User: How does this starting nanobody sit on its target, a UPF0033 domain-containing protein from Betaproteobacteria?
Target: MSENPIEVELDAIGQKCPMPLLSTKKALRNIEKGQILKIIATDKNAVKDLKAFCEYTDHEFIDDRSENETFIIRILKG
Starting design: QVQLQESGGGLVQPGGSLRLSCAASGSISRILLMGWYRQTPGNQRELVATITSKGVANYADSLKGRFTISRENAENTVYLQMNSLKPEDTAIYYCKYLIKDRSGRLAGYWGQGTQVTVSS

The two are predicted to dock like this:
Amino acid sequence: MSENPIEVELDAIGQKCPMPLLSTKKALRNIEKGQILKIIATDKNAVKDLKAFCEYTDHEFIDDRSENETFIIRILKG
Amino acid sequence: QVQLQESGGGLVQPGGSLRLSCAASGSISRILLMGWYRQTPGNQRELVATITSKGVANYADSLKGRFTISRENAENTVYLQMNSLKPEDTAIYYCKYLIKDRSGRLAGYWGQGTQVTVSS
Repeated sequence: MSENPIEVELDAIGQKCPMPLLSTKKALRNIEKGQILKIIATDKNAVKDLKAFCEYTDHEFIDDRSENETFIIRILKG
Repeated sequence: QVQLQESGGGLVQPGGSLRLSCAASGSISRILLMGWYRQTPGNQRELVATITSKGVANYADSLKGRFTISRENAENTVYLQMNSLKPEDTAIYYCKYLIKDRSGRLAGYWGQGTQVTVSS
């Protein structure tokens, strides 16, 4: 039985470019392939930057949404 | 709401090959990850292989290239090609899908398992 959670959360609130990307890279190293990283960010560039990052890696950009000036981004570790 | 059904298991001699398949049916929105796990009596399920919607495959280190995972996106089906089978590959093989529903919630679904037995 797998004991790992499906989704792991990363708090990137208040971080500005390039910190959300750097924090995401670090967090992805610390989870298992097939897990999903949920990033909570406030930098408006985070969505674009993380989409681009996923395009150049084995990771998969799943979705994003905005809520009350925050952006919630989910990435599948490839 | 989602049902997974494995097929393709059975009895095979050492050195033989089998191809497992797993089809998903029911209320299927978006499949993020498909995979195969196996379990022997008295042990936990262990990873065999996973494949993402990008087609990125990941294999357990111990398989040494004998197994190949593939997926058929149009049919919501995943395959496991098993070559050069050994007695230690004897196990119940389970497929697992990770699915995102329309509300964005994530859930893992398991099949019922298919027995693979490698014996001379």

Reply: Its CDR loops cover a set of strands and the neighboring loops. Binder Arg30, Ser53 and Lys100 engage the target's acidic Glu60 and Asp63, while leucines rest on nonpolar side chains nearby. Numbering is sequential along each chain. All structures and outcomes here are computed from predicted interfaces, not measured.

User: Binder Leu98 rests on target Ile36, Lys100 salt-bridges target Asp63, and Gly108 has no steady contact. Do L98V, K100Y and G108R together disrupt association?

Reply: Yes, severely, the prediction says. No reliable pose emerges. Losing the charge pair may contribute, but the substitutions cannot be separated.

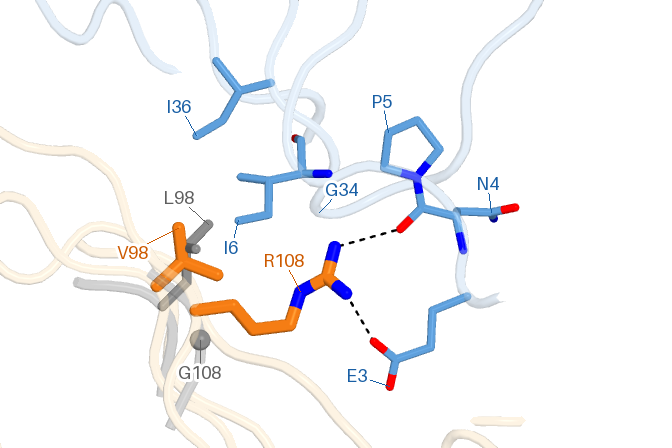
G108R and L98V near target Glu3, Pro5 and Ile36, with old side chains gray, new ones orange and target residues blue. Here and below, any dashes link polar atoms that lie close in one sampled model; the text goes by what most predictions agree on, which may be fewer bonds.

User: Arg30 binds target Glu60 and the Ile62 backbone, while Lys54 hydrogen-bonds to the backbone of target Cys54, Thr57 and His59. Does R30K with K54G weaken or strengthen association?

Reply: It greatly weakens predicted association, leaving the pose uncertain. Glycine cannot replace lysine's reach to the target backbone, a plausible cause.

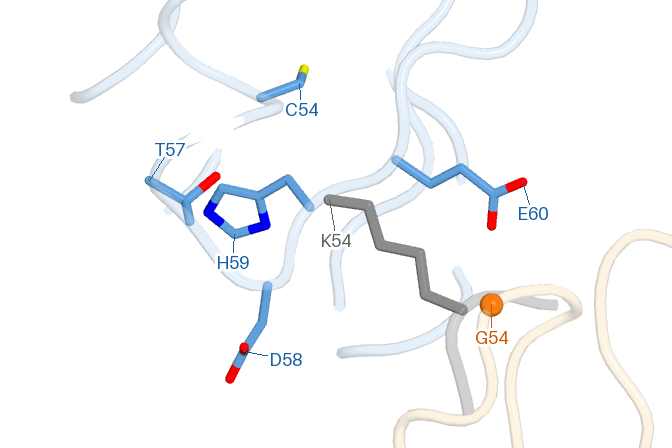
K54G, overlaid on the earlier pose, near target Cys54, Thr57 and His59.

User: Leu33 touches target Gly34 and Leu76, and Leu106 touches target Arg74. Which direction does binding move with R30Y, L33M and L106V?

Reply: Downward, in the model. Tyr30 hydrogen-bonds to target Glu60 without a salt bridge, Met33 keeps only Gly34, and Val106 moves to Ile36, which binder Leu98 leaves. Lys100 gains packing on target Ile62, apparently too little to compensate.

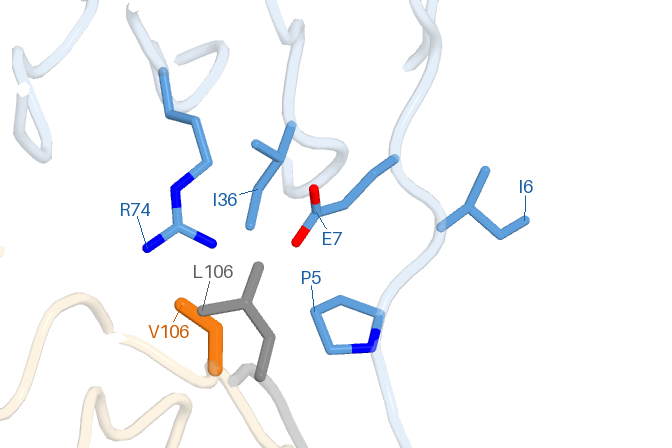
L106V near target Ile36 and Arg74.

User: Thr52 grazes target Glu60, Leu76 and Gly78. Is T52V, with K54R and L106R, worth pursuing?

Reply: No, predicted binding is far worse, with no dependable pose. Arg106 would bring positive charge near target Arg74, one possible problem.

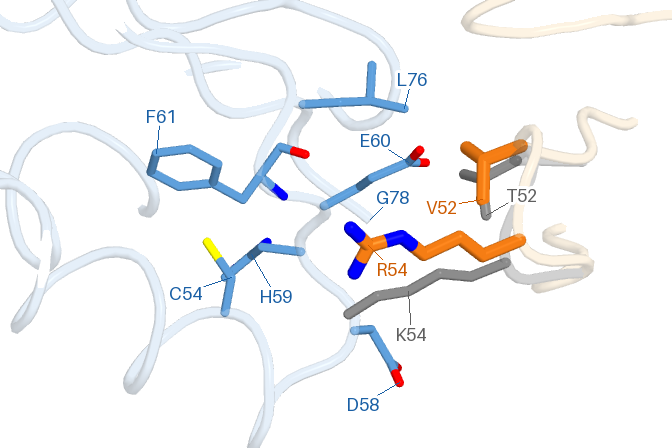
K54R and T52V, overlaid on the earlier pose, near target His59, Glu60 and Leu76.

User: Asn58 lies against target Lys33. Does a variant with N58W, L33Q and L106R bind more tightly than the current lead, still the starting design?

Reply: No, modelled binding is much weaker and the placement unresolved. Polar side chains at 33 and 106 may suit the leucines' sites poorly.

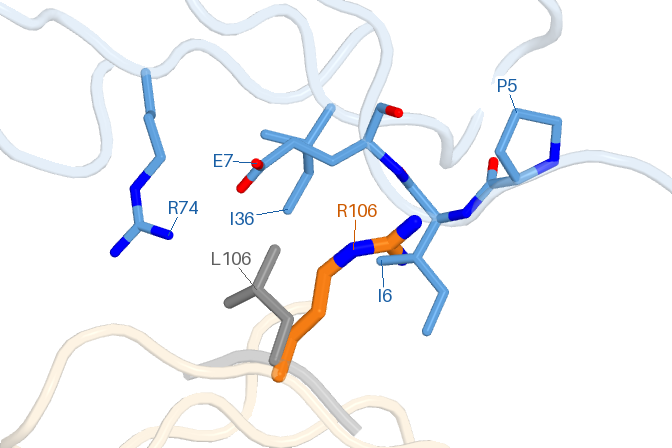
L106R, overlaid on the earlier pose, near target Ile36 and Arg74.

User: Val56 rests on target Asp58. Are V56I, R30S and L106M likely to make the binder stickier?

Reply: No, it is predicted to be far less sticky, without a trustworthy pose. Serine cannot salt-bridge target Glu60, which may matter.

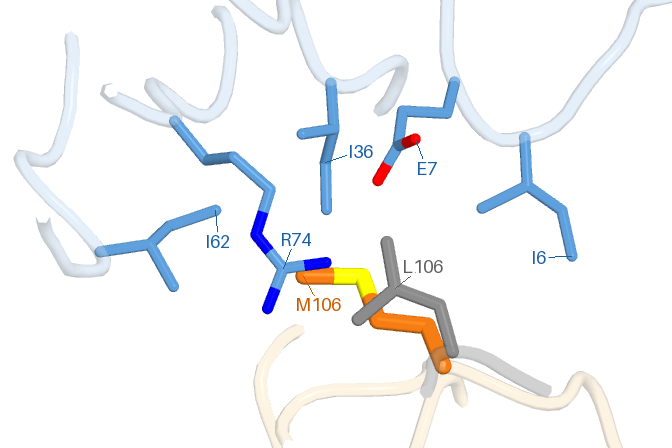
L106M, overlaid on the earlier pose, near target Ile62 and Arg74.

User: Do L98Y and L106F, replacing the leucines on target Ile36 and Arg74, disrupt association?

Reply: Yes, predicted association suffers badly, and no clear pose forms. Aromatic rings may be too bulky here.

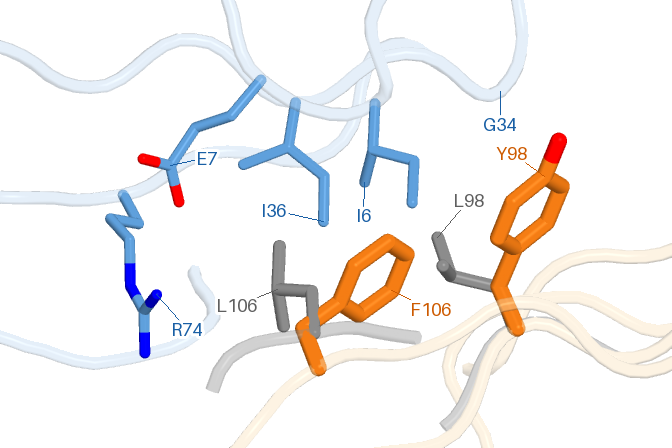
L106F and L98Y, overlaid on the earlier pose, near target Ile36 and Arg74.

User: Ala107 has no steady contact. Does A107G, with L33E beside target Gly34 and Leu76, weaken or strengthen association?

Reply: It sharply weakens computed association, and the pose is doubtful. A charge against target Leu76 is probably costly.

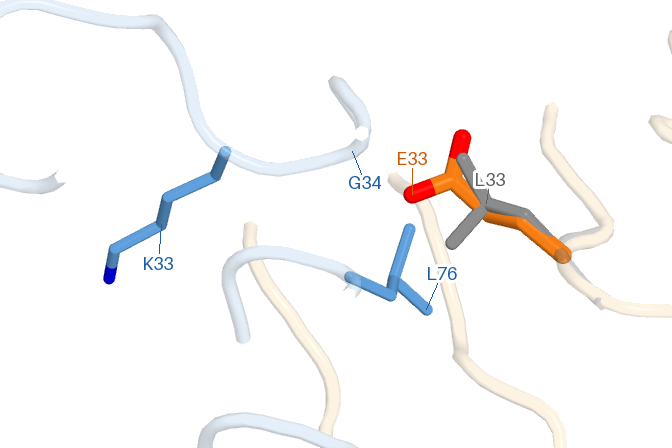
L33E, overlaid on the earlier pose, near target Gly34 and Leu76.

User: Leu32 rests on target Ile62, and Lys96 has no lasting contact. Which way does binding move with L32H and K96Y?

Reply: Upward, by prediction, making this the current lead. His32 keeps target Ile62 while packing against and hydrogen-bonding to Glu60, and Tyr96 brushes target Glu3 and Pro5. Binder Lys100 gains a hydrogen bond to the Ile62 backbone as Arg30 loses its own. Either substitution could be responsible.

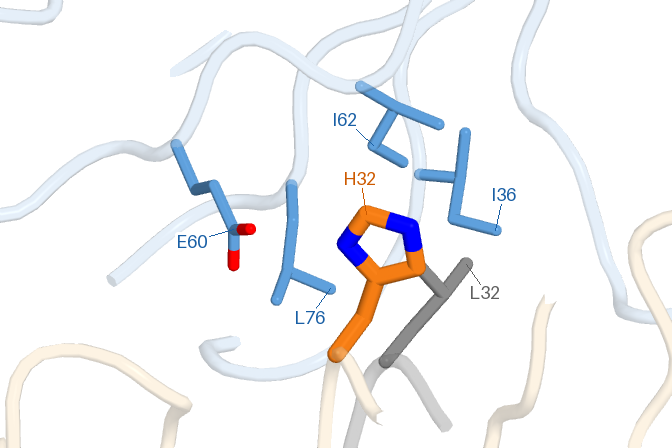
L32H near target Glu60 and Ile62.

User: Is H32S with L33F worth pursuing, given those positions' contacts with target Glu60, Ile62, Gly34 and Leu76?

Reply: No, expected binding is far worse, with no settled pose. Serine may sacrifice packing, or phenylalanine may crowd its site.

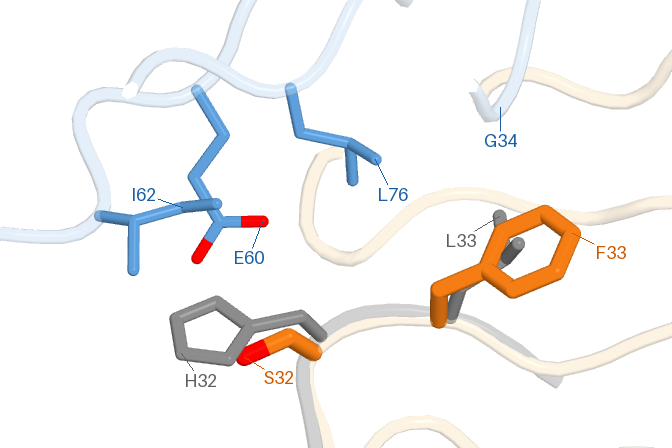
H32S and L33F, overlaid on the earlier pose, near target Gly34, Glu60, Ile62 and Leu76.

User: His32 hydrogen-bonds to target Glu60, while Ala57 and Gly104 lack steady contacts. Does a variant with H32L, A57I and G104D bind more tightly than the current lead?

Reply: Yes, it is predicted to, and becomes the lead. Leu32 packs against target Glu60 and Ile62, Ile57 grazes target Lys33, and Asp104 makes no steady contact. Binder Arg30 now bonds to the Phe61 and Ile62 backbone, Lys100 gives up its backbone bond, and Lys54 leans on target His59. Histidine's hydrogen bond thus seems dispensable.

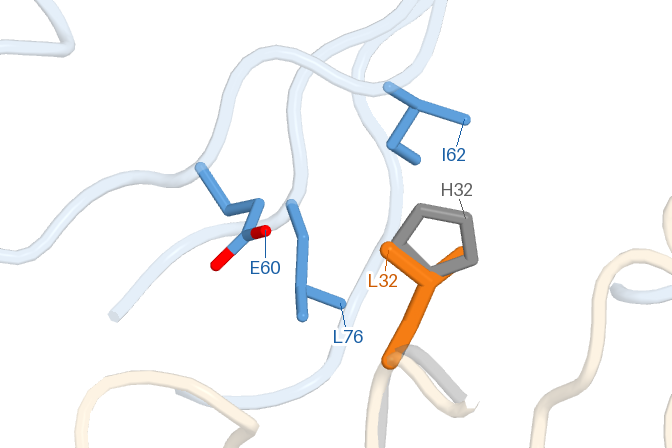
H32L near target Glu60 and Ile62.

User: Leu98 now touches target Pro5 and Ile36, Leu33 still meets Leu76, and Lys54 holds the target backbone. Are L33H, K54P and L98K likely to add stickiness?

Reply: No, predicted stickiness plunges and no convincing pose remains. Proline cannot donate hydrogen bonds, and both nonpolar contacts turn polar, so several causes are plausible.

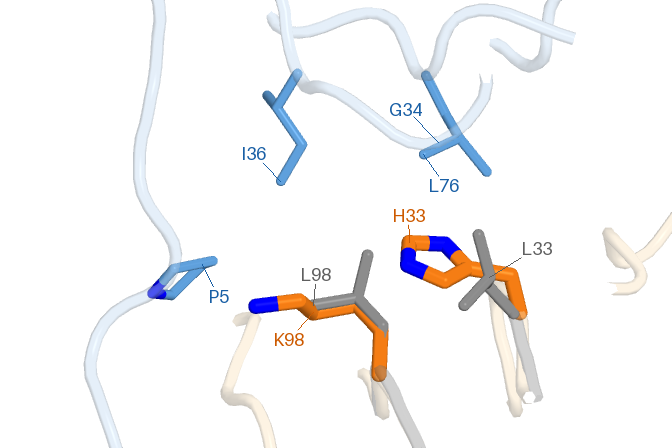
L98K and L33H, overlaid on the earlier pose, near target Pro5, Ile36 and Leu76.

User: Ala107 skims target Ser2, Glu3 and Pro5, and Gly108 shares a backbone hydrogen bond with Glu3. Do A107N and G108R disrupt association?

Reply: Yes, strongly, in the model. Arg108 salt-bridges target Glu3, touches Ile6 and bonds to the Asn4 backbone, while Asn107 holds nothing steadily. The pose shifts, costing binder Arg30, Leu32 and Leu33 contacts and placing Lys100 near target Arg74 and Asp104 near target Asp63. Those losses and like charges probably outweigh the gains.

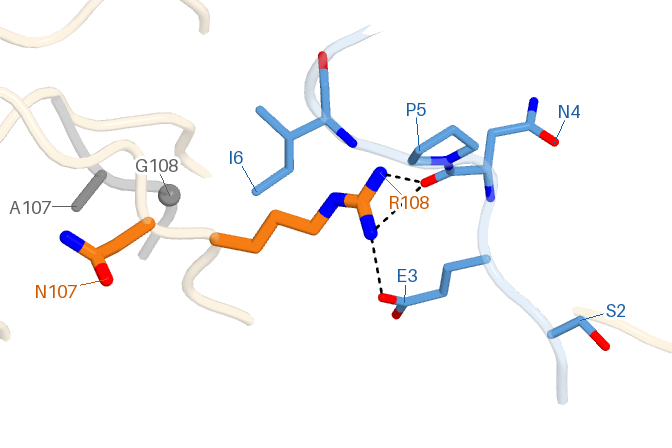
G108R and A107N near target Glu3, Asn4 and Ile6.

User: Tyr109 rests on target Ser2. Does Y109Q, with A107L at the lightly touching alanine, weaken or strengthen association?

Reply: It strengthens predicted association, giving a new lead. Gln109 keeps the packing and adds a hydrogen bond to target Ser2, while Leu107 grazes target Glu3, Asn4 and Pro5. An amide may suit serine's polarity, though neither substitution appears alone.

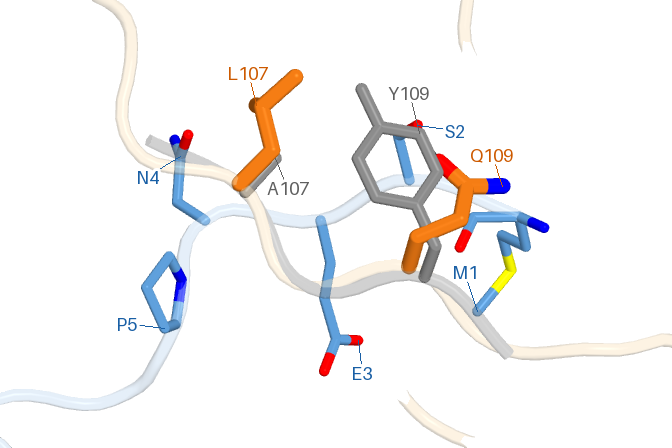
Y109Q and A107L near target Ser2, Glu3 and Pro5.

User: Leu106 now touches target Pro5, Ile62 and Arg74. Where does binding go with L106V, L98I and L33E?

Reply: Steeply downward, by prediction, with no credible pose. Glutamate again faces a nonpolar site, and the beta-branched replacements may fit poorly.

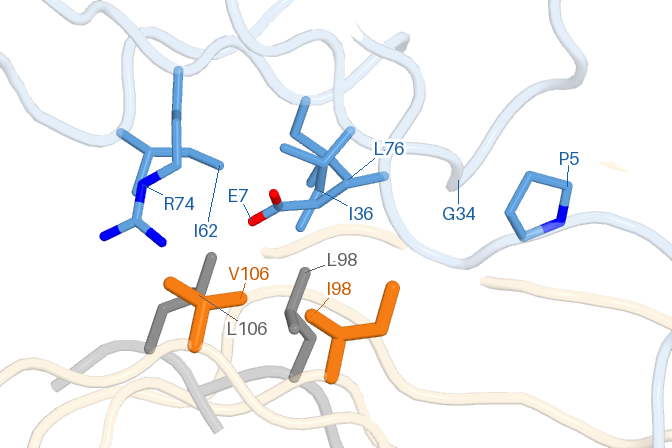
L106V and L98I near target Pro5, Ile36 and Arg74.

User: Thr52 brushes target Leu76, which binder Leu33 also touches. Is T52K with L33P worth pursuing?

Reply: No, computed binding is far worse and the pose indeterminate. Proline may distort CDR1, or lysine may fit badly beside target Leu76.

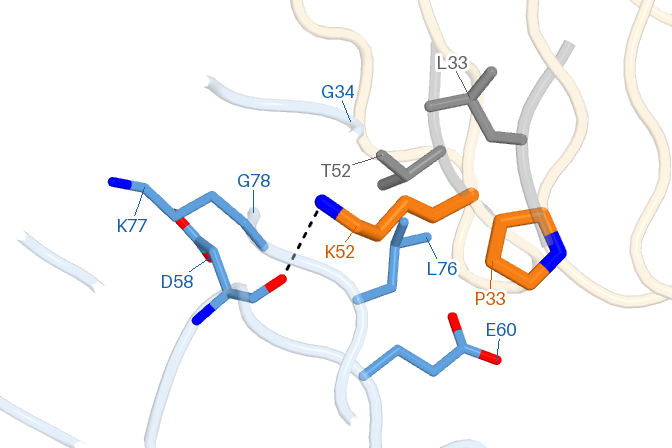
T52K and L33P near target Gly34, Glu60 and Leu76.

User: Val56 touches target Asp58 and Gly78, and Tyr96 grazes target Pro5. Does a variant with V56T and Y96M bind more tightly than the current lead?

Reply: No, predicted binding is much weaker. Thr56 keeps only Gly78, and Met96 has no steady contact. These small losses do not readily explain so large a drop.

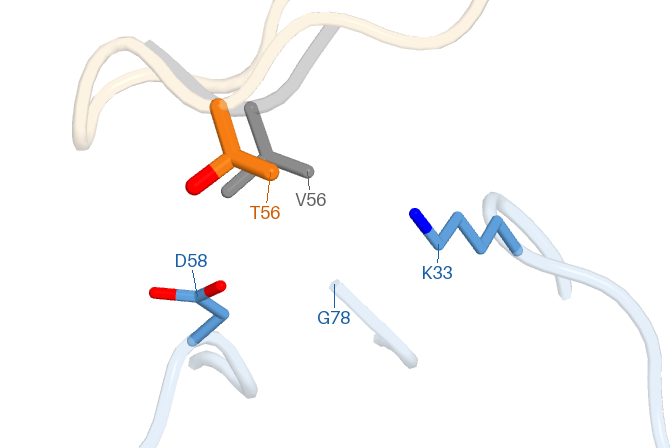
V56T near target Asp58 and Gly78.

User: Which design comes out best?

Reply: The one carrying A57I, K96Y, G104D, A107L and Y109Q, with Leu32 restored. Its predicted binding is far better than the start's, and its interface is modelled with confidence.
Final design: QVQLQESGGGLVQPGGSLRLSCAASGSISRILLMGWYRQTPGNQRELVATITSKGVINYADSLKGRFTISRENAENTVYLQMNSLKPEDTAIYYCYYLIKDRSDRLLGQWGQGTQVTVSS

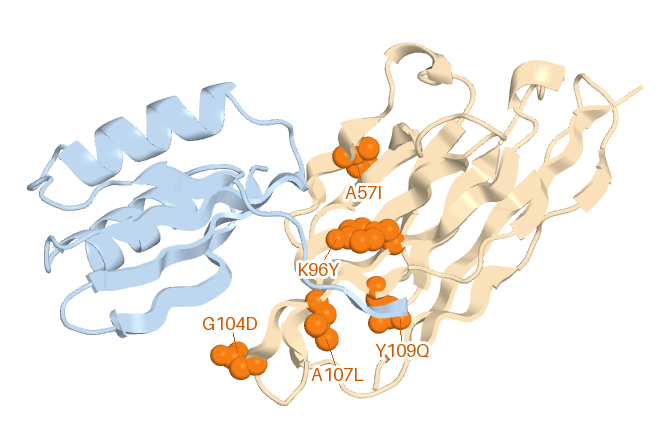
The final complex, target pale blue and binder pale orange, with side chains that differ from the start as orange spheres.

User: What does this target want from a binder?

Reply: The predictions favor positive side chains at binder positions 30 and 100, with arginine pairing with target Glu60 and lysine with Asp63. Ser53 also hydrogen-bonds to Glu60, and Lys54 holds the backbone of target Cys54, Thr57 and His59. Leucines at 32, 33, 98 and 106 cover target Ile62, Leu76, Ile36 and Pro5, although histidine is tolerated at 32. Val56 and Asn58 add packing on target Asp58 and Lys33. Binder Gly108, Gln109 and framework Trp110 hydrogen-bond to the target's N-terminus.

They disfavor charged or aromatic replacements at 33, 98 and 106, arginine at 108, and changes to Arg30 or Lys54. Because substitutions always come in groups, these preferences are inferences from combinations.